# Minibinder design against a Winogradskyella rhodanese-like protein

The target is a rhodanese-like domain-containing protein from Winogradskyella.

Target sequence: MGLLDILFGKKTNSIETYLDNDAIVLDVRTQKEFDAFHFENVVHIPISELKSRVNEVKQRNKPVIAHCKSGVRSARAVSILKANGIDAINGGGLPAMQNVLQ

Starting binder sequence: SLEILKEETRKHLEDMVDDVFQDLEDEEIKKRIQEEKDQLLKQLKEMTEEQLMQMIEQIRIFMEKFEENGNLADAFLDMLRGLIENYKKNN

Predicted structure:
């Protein structure tokens, strides 16, 4: 059993459920990180801009899977989104998202 | 195996530090985080499987429970200190 299974095993099932319900994937890494690599078909709003730009996410009226490099910034993102009435879960970092987005 | 899980945990901790450091300008807090991370990695080498699983559970809880307005670097530093003290307390 690997670390990803321990940290995110139960959440992997939740991520798949959110994807099945047309959730958007929100990448909250910096612009520099996003330009170097990003998954296809994701929304990008750096964590530093998320509070001021939260209505862009809210207007989509969809569940959200937030991710970053390790899951730390996206944990903050989920708190911000939930405080604004948006259904959101933490998708973790790049390895966790790679496993579910294949 | 225990050694593989320790290495995966080490890598994840390094990635968490990188996440926290992204927009952090306070060099004193960076220094504190590096010091606590280095101490925790020394403890990690000596952990039993039970101790490691307890530490991983605390990391999981930290990852799930953020305040939207809290200082991320301070919260992360507090988490590292808690992990170190919990290990000392049980050894």
């Amino acid at each position: 059993m690997g670390l990803l299974d321990i940290l995110f095993g139960k959440k992997t099932n939740s991520i798949e459920t959110y994807l099945d319900n047309d959730a958007i994937v929100l990448d909250v890494r910096t612009q520099k990180e996003f330009d170097a690599f990003h998954f296809e078909n994701v929304v990008h709003i750096p964590i530093s801009e998320l509070k001021s730009r939260v209505n862009e996410v809210k207007q989509r009226n969809k569940p959200v899977i937030a991710h970053c490099k390790s899951g730390v910034r996206s944990a903050r993102a989920v708190s911000i989104l939930k405080a604004n009435g948006i259904d959101a879960i933490n998708g973790g970092g790049l390895p966790a998202m790679q496993n579910v987005l294949q | 195996s225990l050694e593989i899980l320790k290495e995966e945990t080490r890598k994840h901790l390094e990635d968490m530090v990188d996440d926290v450091f992204q927009d952090l300008e306070d060099e004193e807090i960076k220094k504190r985080i590096q010091e606590e991370k280095d101490q925790l990695l020394k403890q990690l080498k000596e952990m039993t499987e039970e101790q490691l699983m307890q530490m991983i559970e605390q990391i999981r809880i930290f990852m799930e429970k953020f305040e939207e307005n809290g200082n991320l670097a301070d919260a992360f530093l507090d988490m590292l200190r808690g992990l170190i003290e919990n290990y000392k307390k049980n050894n």

All structures and effects on binding come from a computational model, not from measurement.

## Round 1: His12 to Gln

The binder variant with His12 changed to Gln is predicted to bind the target better than the starting design. His12, in the binder's first helix, rests against target Leu3, Leu7 and Ser70. Gln keeps the leucine contacts and hydrogen bonds to the Ser70 backbone, which its flexible amide may reach more easily than a ring can. Binder Met16 also picks up target Ser70, and binder Met63 reaches target Phe8. This variant becomes the baseline, the design on which further changes are made.

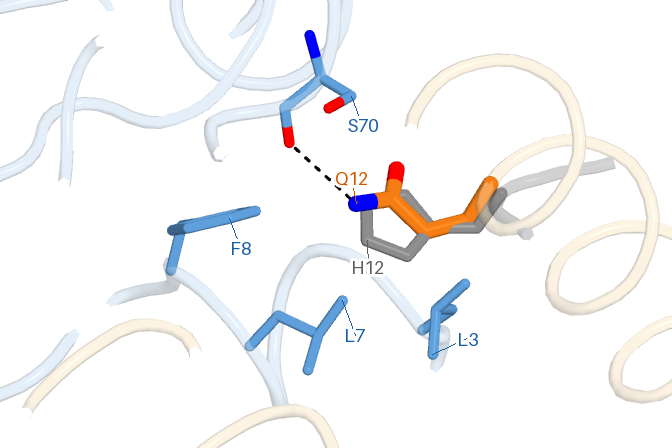
His12 to Gln beside target Leu3, Leu7, Phe8 and Ser70, with the old side chain gray, the new one orange and target residues blue. The close-ups each come from a single predicted structure, whose polar contacts are dashed; the description keeps to bonds found in a majority of the models.

## Round 2: Asp19 to Ala, Leu72 to Ser

By prediction, this variant should bind far less tightly than the baseline. Asp19, in helix 1, hydrogen bonds to the backbone of target Ser70, Gly71 and Val72 and to the Ser70 side chain, and forms a salt bridge with target Arg73. Binder Leu72, in helix 4, lies against target Val72. The variant cannot be placed reliably on the target. Losing either the carboxylate or the hydrophobic contact could be responsible, and both changes are dropped.

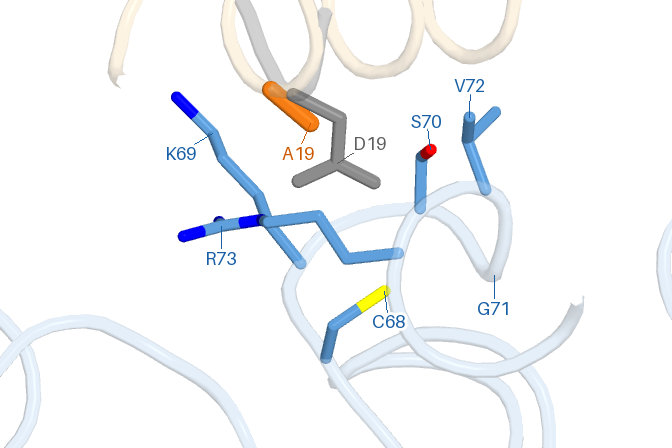
Asp19 to Ala, overlaid on the earlier design's pose, with target Cys68 through Arg73.

## Round 3: Asp15 to Ser, Val20 to Pro, Phe66 to Tyr

The predicted effect of these changes is to reduce binding sharply. In the baseline, Asp15 contacts target Lys69 and Ser70, Val20 grazes target Val72, and Phe66 in helix 3 meets target Ala75, Arg76 and Ser79. No dependable complex emerges for the variant. Proline may distort helix 1 right beside binder Asp19, though its effect cannot be separated from the others. The baseline stands.

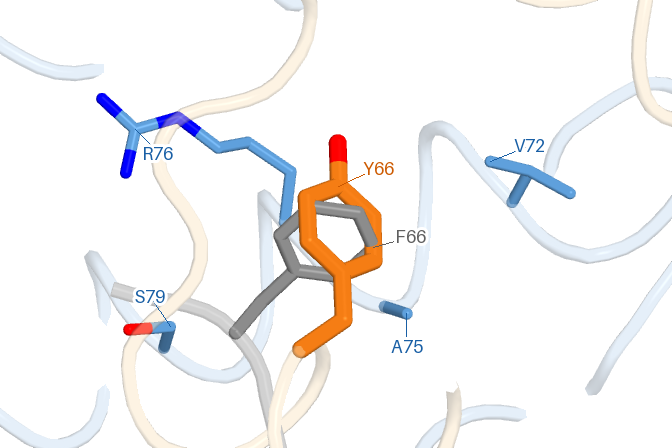
Phe66 to Tyr with target Val72, Ala75, Arg76 and Ser79.

## Round 4: Glu8 to Arg, Glu67 to Gln

For this variant, predicted binding deteriorates. Glu8, early in helix 1, sits against target Leu3 and hydrogen bonds to its backbone, whereas Arg only brushes target Leu4. Nearby, binder Gln12 loses target Leu3 and Leu7. Position 67 in helix 3 makes marginal contact before and after. The long, positive Arg may unsettle packing around the target's N-terminus, but Gln67 could also contribute. Neither is kept.

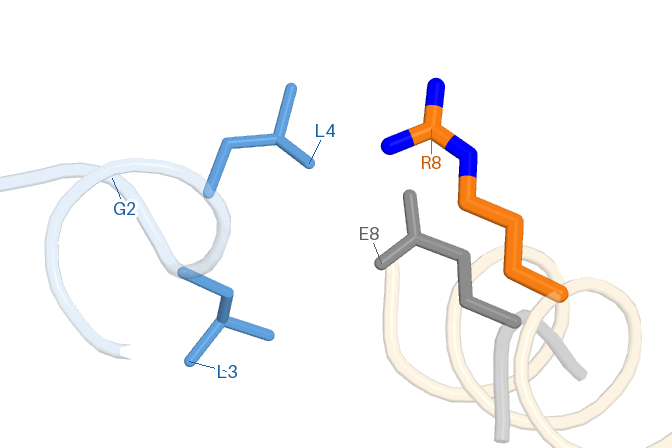
Glu8 to Arg with target Gly2, Leu3 and Leu4.

## Round 5: Gly70 to Leu

Modelled engagement of the target wanes with Gly70 changed to Leu. This glycine, in the loop between binder helices 3 and 4, hydrogen bonds through its backbone to target Arg76. Leu finds no lasting contact, and neighboring binder Asn69 loses its hydrogen bond to target Lys51. A hydrophobic side chain seems a poor match for this positively charged patch, and the baseline keeps Gly.

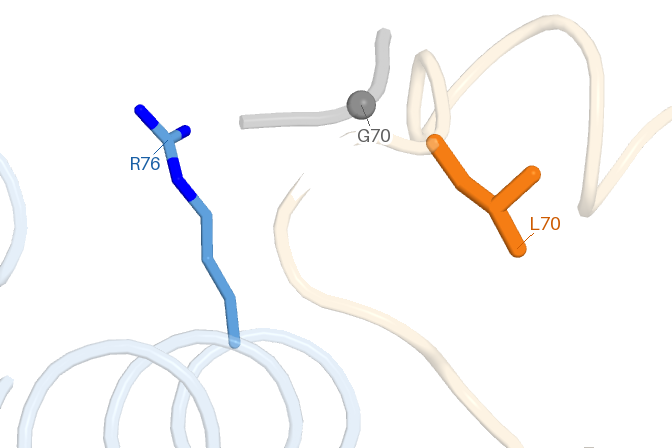
Gly70 to Leu with target Arg76.

## Round 6: Asp19 to Gln, Asp23 to Ile

This variant is predicted to bind the target far worse. Its position on the target is uncertain, so only the old contacts offer clues. Asp23 merely skims target Ile47, while Asp19 holds a hydrogen bond network and the salt bridge to target Arg73. The longer, neutral Gln19 is therefore the likelier cause, although the pair is tested together. Both changes are discarded.

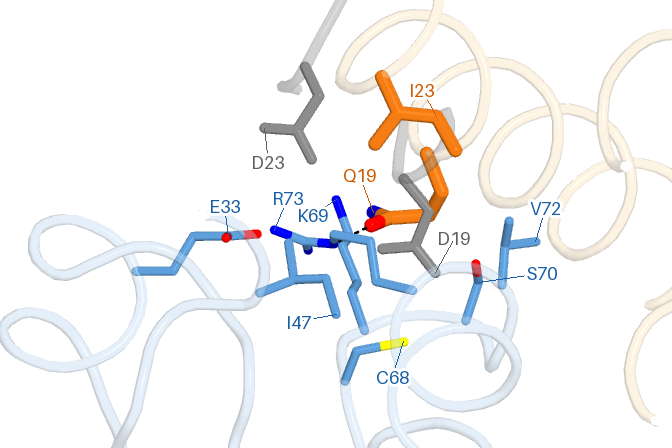
Asp19 to Gln and Asp23 to Ile with target Glu33, Ile47, Lys69, Ser70, Val72 and Arg73.

## Round 7: Gln22 to Ala, Asp23 to Asn, Lys45 to Glu

In the model, this variant should bind more tightly than the baseline. Ala22, late in helix 1, keeps the contact that Gln made with target Arg73. Asn23 lightly touches target Thr30, Ser48 and Arg73 as well as Ile47. Position 45, in helix 2, has no stable contact in either form. Binder Asp19 now reaches target Cys68, and the binder Asn69 backbone bonds to target Arg76.

Less bulk at 22 and less negative charge at 23 may let helix 1 settle closer, but no single change can take the credit. All three enter the baseline.

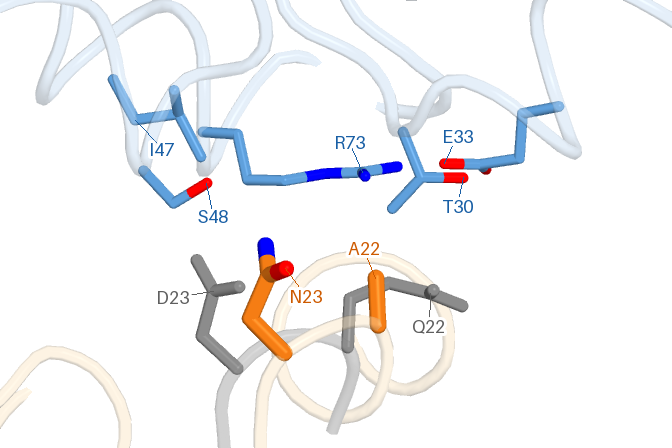
Gln22 to Ala and Asp23 to Asn with target Thr30, Glu33, Ile47, Ser48 and Arg73.

## Round 8: Met16 to Phe, Met55 to Leu, Met63 to Ile

What these changes do to predicted binding is reduce it greatly. Phe16 touches target Ser70 and Val72 as Met did, and position 55 stays out of contact. In helix 3, Ile63 gives up target Gly71 and Val72, keeping Phe8 and adding Leu7. Binder Asp15 loses target Lys69 and Ser70, and binder Asp19 loses target Cys68. Flexible methionines may fit around the target's Cys68 to Gly71 loop better than a rigid ring or a branched side chain. All three methionines stay.

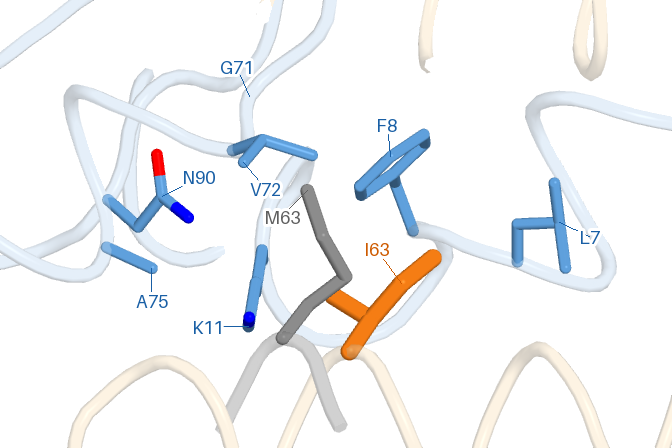
Met63 to Ile with target Leu7, Phe8, Gly71, Val72 and Ala75.

## Round 9: Gln12 to Val, Ala22 to Glu, Gln34 to Arg

For this variant, binding is expected to deteriorate severely. Val12 still meets target Leu3 and Leu7, but its side chain cannot hydrogen bond to the target Ser70 backbone. Glu22 touches target Thr30 and Arg73 while bringing negative charge close to target Glu33. Position 34, in helix 2, stays off the interface. Binder Asp15 and Met16 also lose target Ser70. The missing hydrogen bond and the repulsion could both matter, and nothing is carried forward.

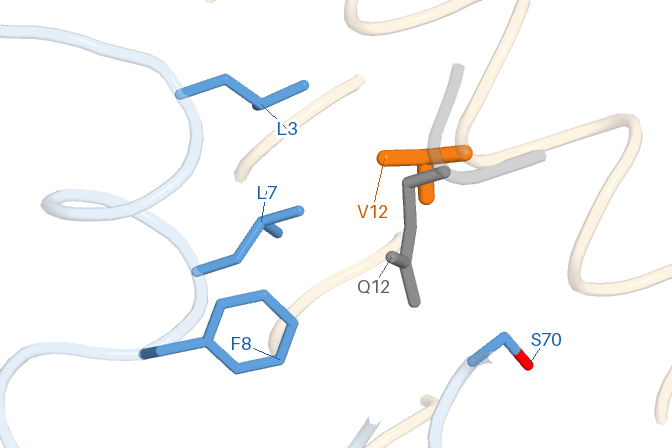
Gln12 to Val with target Leu3, Leu7, Phe8 and Ser70.

## Round 10: Gly70 to Glu, Phe76 to Leu

Computed engagement of the target intensifies with this pair. Glu70 replaces glycine's backbone hydrogen bond to target Arg76 with packing and a salt bridge. Binder position 76, in helix 4, makes no consistent contact as Phe or Leu. Contacts along helix 3 shift: binder Glu67 gains target Ala75 and a backbone hydrogen bond to target Ser79, while binder Phe66 leaves target Ala75 and Arg76, and binder Met63 leaves target Phe8.

Charge pairing would explain why Glu fares better than Leu did at position 70, though an indirect effect of binder Leu76 remains possible. Both changes join the baseline.

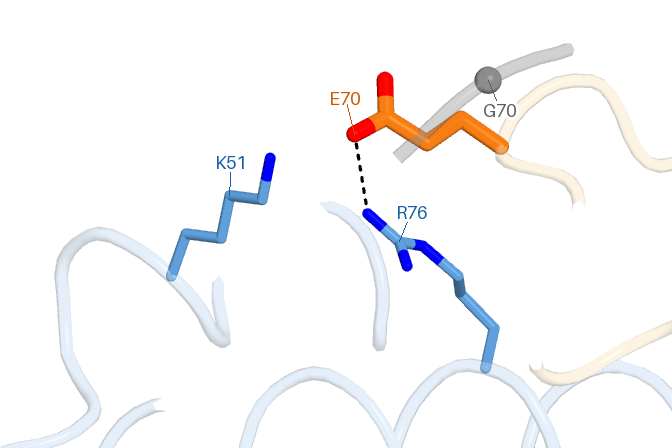
Gly70 to Glu with target Lys51 and Arg76.

## Round 11: Asp15 to Tyr, Asp19 to Gln, Phe66 to Asn

This variant is predicted to bind far worse than the new baseline, and it yields no trustworthy bound structure. The changes replace Asp15 beside target Lys69 and Ser70, Phe66 beside target Val72, and Asp19, which now bonds to the target backbone from Lys69 to Val72. As in rounds 2 and 6, losing Asp19 is a plausible cause that is not tested alone. The baseline is retained.

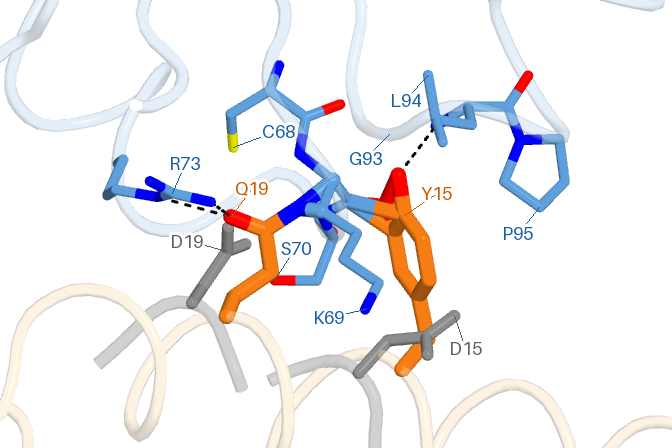
Asp19 to Gln and Asp15 to Tyr with target Cys68, Lys69, Ser70, Arg73 and Gly93 through Pro95.

## Round 12: Ala22 to Asp

The Ala22 to Asp variant should, by prediction, bind far less tightly than the baseline. Where Ala simply rests on target Arg73, Asp forms a salt bridge with it, but also sits near target Glu33. Binder Asp19 loses its contacts with target Cys68 and Lys69, including the hydrogen bond to the Lys69 backbone. Repulsion and the disturbed network apparently outweigh the new ion pair, so Ala stays.

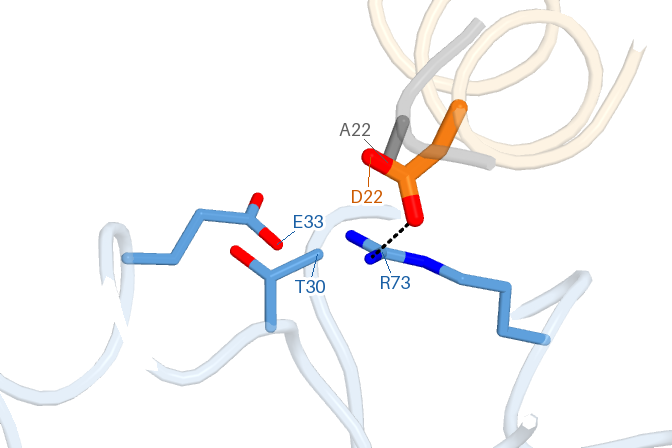
Ala22 to Asp with target Thr30, Glu33 and Arg73.

## Round 13: Asp15 to Val

The computed effect of changing Asp15 to Val is a steep reduction in binding. Val keeps target Ser70 but loses Lys69, whose positive charge suits an acidic neighbor. The losses spread along helix 1: Gln12 and Asp19 give up hydrogen bonds to the backbone of target Ser70 and Lys69 respectively, and Met16 leaves target Ser70. Asp15 seems to help align the helix with this target loop, and it is kept.

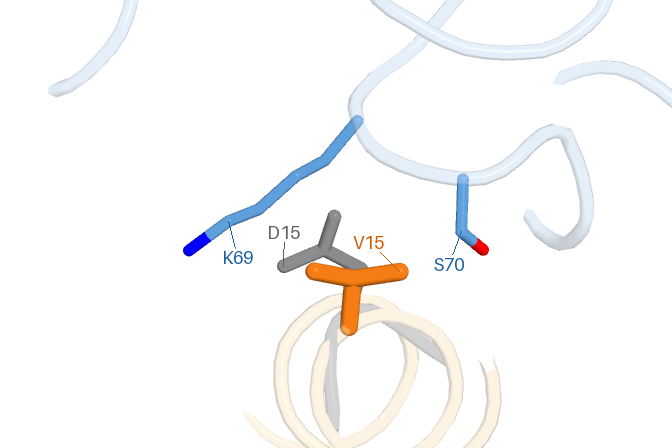
Asp15 to Val with target Lys69 and Ser70.

## Round 14: Asp19 to Glu

For the Asp19 to Glu variant, predicted binding deteriorates greatly. Glu preserves the salt bridge to target Arg73 and the hydrogen bonds to target Ser70, but loses those to the backbone of target Lys69, Gly71 and Val72. Binder Met63 also comes off target Val72, and binder Leu72 off target Arg73. Since the charge is unchanged, the extra methylene probably misplaces the carboxylate within the loop. Asp remains in the baseline.

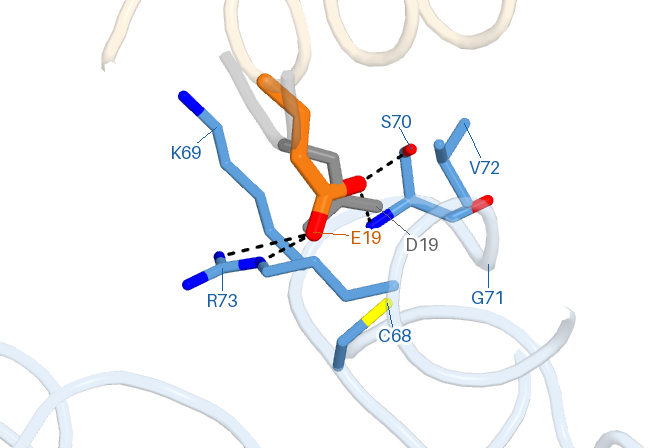
Asp19 to Glu with target Cys68 through Arg73.

## Round 15: Glu8 to Gln

Modelled engagement of the target persists essentially unchanged with Gln in place of Glu8. Gln still lies against target Leu3 but no longer hydrogen bonds to its backbone. Neither that bond nor the negative charge appears to add much, perhaps because water competes for polar groups at the edge of an interface. The change is not adopted.

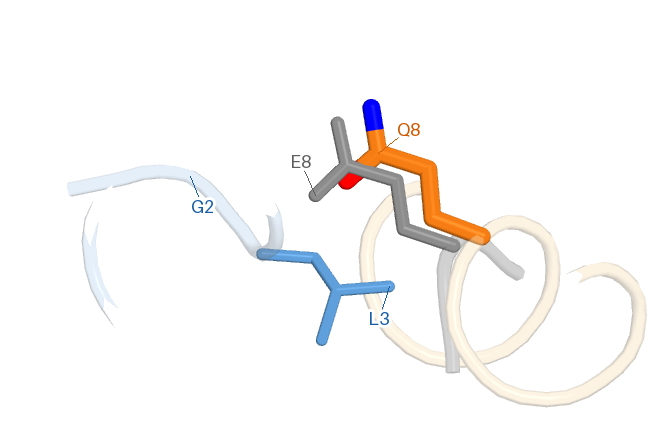
Glu8 to Gln with target Gly2 and Leu3.

## Round 16: Glu8 to Asp

The Glu8 to Asp variant is predicted to bind the target about as well as the baseline. The shorter acid also keeps contact with target Leu3 and loses the backbone hydrogen bond, supporting the idea that this bond is dispensable. The baseline keeps Glu.

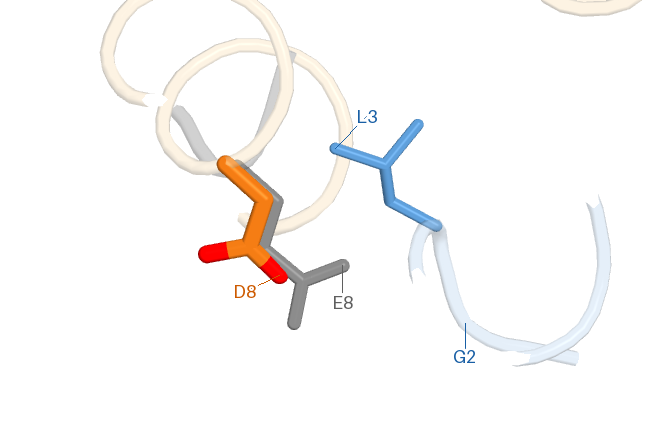
Glu8 to Asp with target Gly2 and Leu3.

## Round 17: Glu67 to Ile

The Glu67 to Ile variant is expected to bind far less tightly than the baseline. Glu67 lies along a target helix at Ala75 and Val78, with its backbone hydrogen bonded to target Ser79. Ile retains only Ala75. Binder Glu70 also trades its packing against target Arg76 for a backbone hydrogen bond. A side chain that branches near the backbone may fit poorly here and shift the adjoining binder loop. The change is dropped.

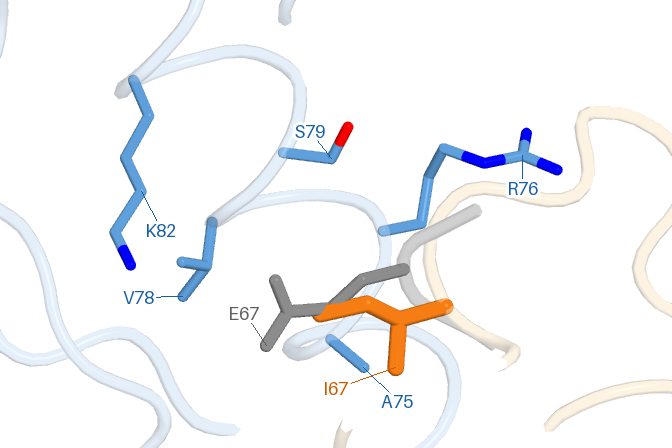
Glu67 to Ile with target Ala75, Arg76, Val78, Ser79 and Lys82.

## Round 18: Ala22 to Glu

What changing Ala22 to Glu does to predicted binding is reduce it. Glu keeps target Arg73 and adds Thr30, but approaches the like-charged target Glu33. Binder Asp19 loses target Cys68 and its own backbone hydrogen bond to target Arg73. The penalty is smaller than with Asp22, possibly because a longer side chain has more freedom to place its charge. Ala is retained.

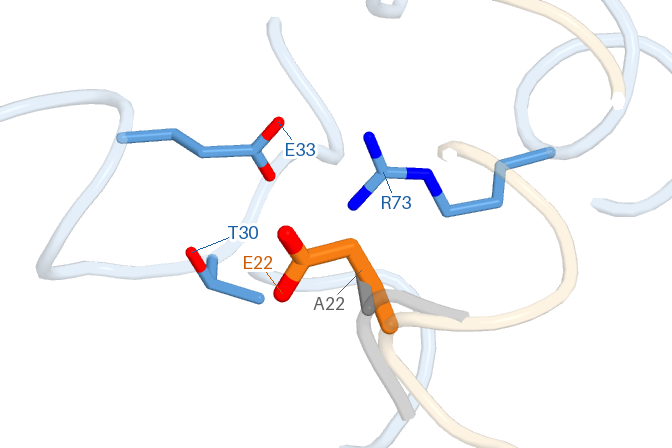
Ala22 to Glu with target Thr30, Glu33 and Arg73.

## Round 19: Leu72 to Lys

For the Leu72 to Lys variant, computed binding deteriorates sharply. Leu nestles against target Val72, Arg73 and Arg76, whereas Lys only grazes Arg76. Binder Glu70 and Asp19 lose contacts too. The likely cost is lost hydrophobic packing, compounded by a positive charge near the target's arginines. Leu stays.

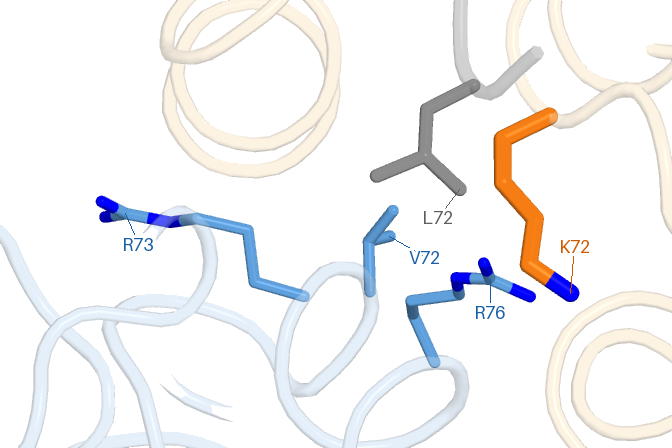
Leu72 to Lys with target Val72, Arg73 and Arg76.

## The final design

The best design is the baseline set in round 10. It carries His12 to Gln, Gln22 to Ala, Asp23 to Asn, Lys45 to Glu, Gly70 to Glu and Phe76 to Leu. It is predicted to bind far better than the starting design, and its interface is modelled with confidence.

Final binder sequence: SLEILKEETRKQLEDMVDDVFANLEDEEIKKRIQEEKDQLLKQLEEMTEEQLMQMIEQIRIFMEKFEENENLADALLDMLRGLIENYKKNN

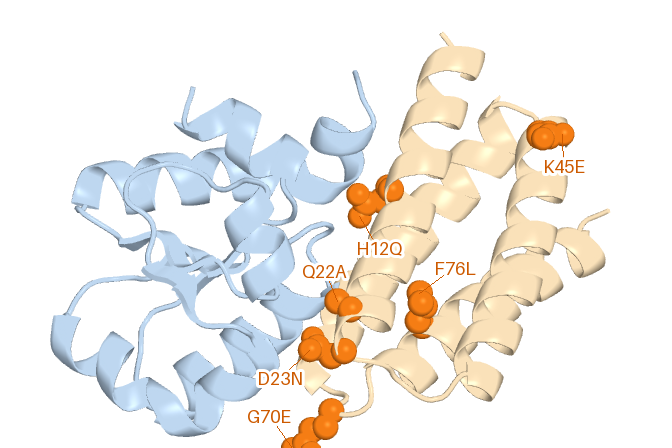
The final complex, with the target pale blue, the binder pale orange and side chains that differ from the start as orange spheres.

## What this target wants from a binder

Above all, the predictions favor Asp at binder position 19, where it bonds to the target backbone from Lys69 to Val72 and pairs with target Arg73. Even Glu is a poor substitute. Along the same helix they favor Gln12 for its bond to the target Ser70 backbone, Asp15 beside target Lys69, and a small, neutral residue at 22.

Hydrophobic contacts flank this polar center. Binder Met16, Met63, Phe66 and Leu72 surround target Val72. Binder Leu5, Met53, Ile56 and Ile59 cover target Leu3, Ile6 and Leu7, although these positions are never varied. Near the target helix bearing Arg76, the favored design has Glu at binder positions 67 and 70, the latter forming a salt bridge. Binder position 8 accepts Glu, Gln or Asp about equally.

The predictions argue against replacing binder Asp19, placing an acid at 22 near target Glu33, or using Val at 15, Ile at 67, Leu at 70 or Lys at 72. They favor adding a charge pair only where it leaves the Asp19 network intact and has no like charge close by.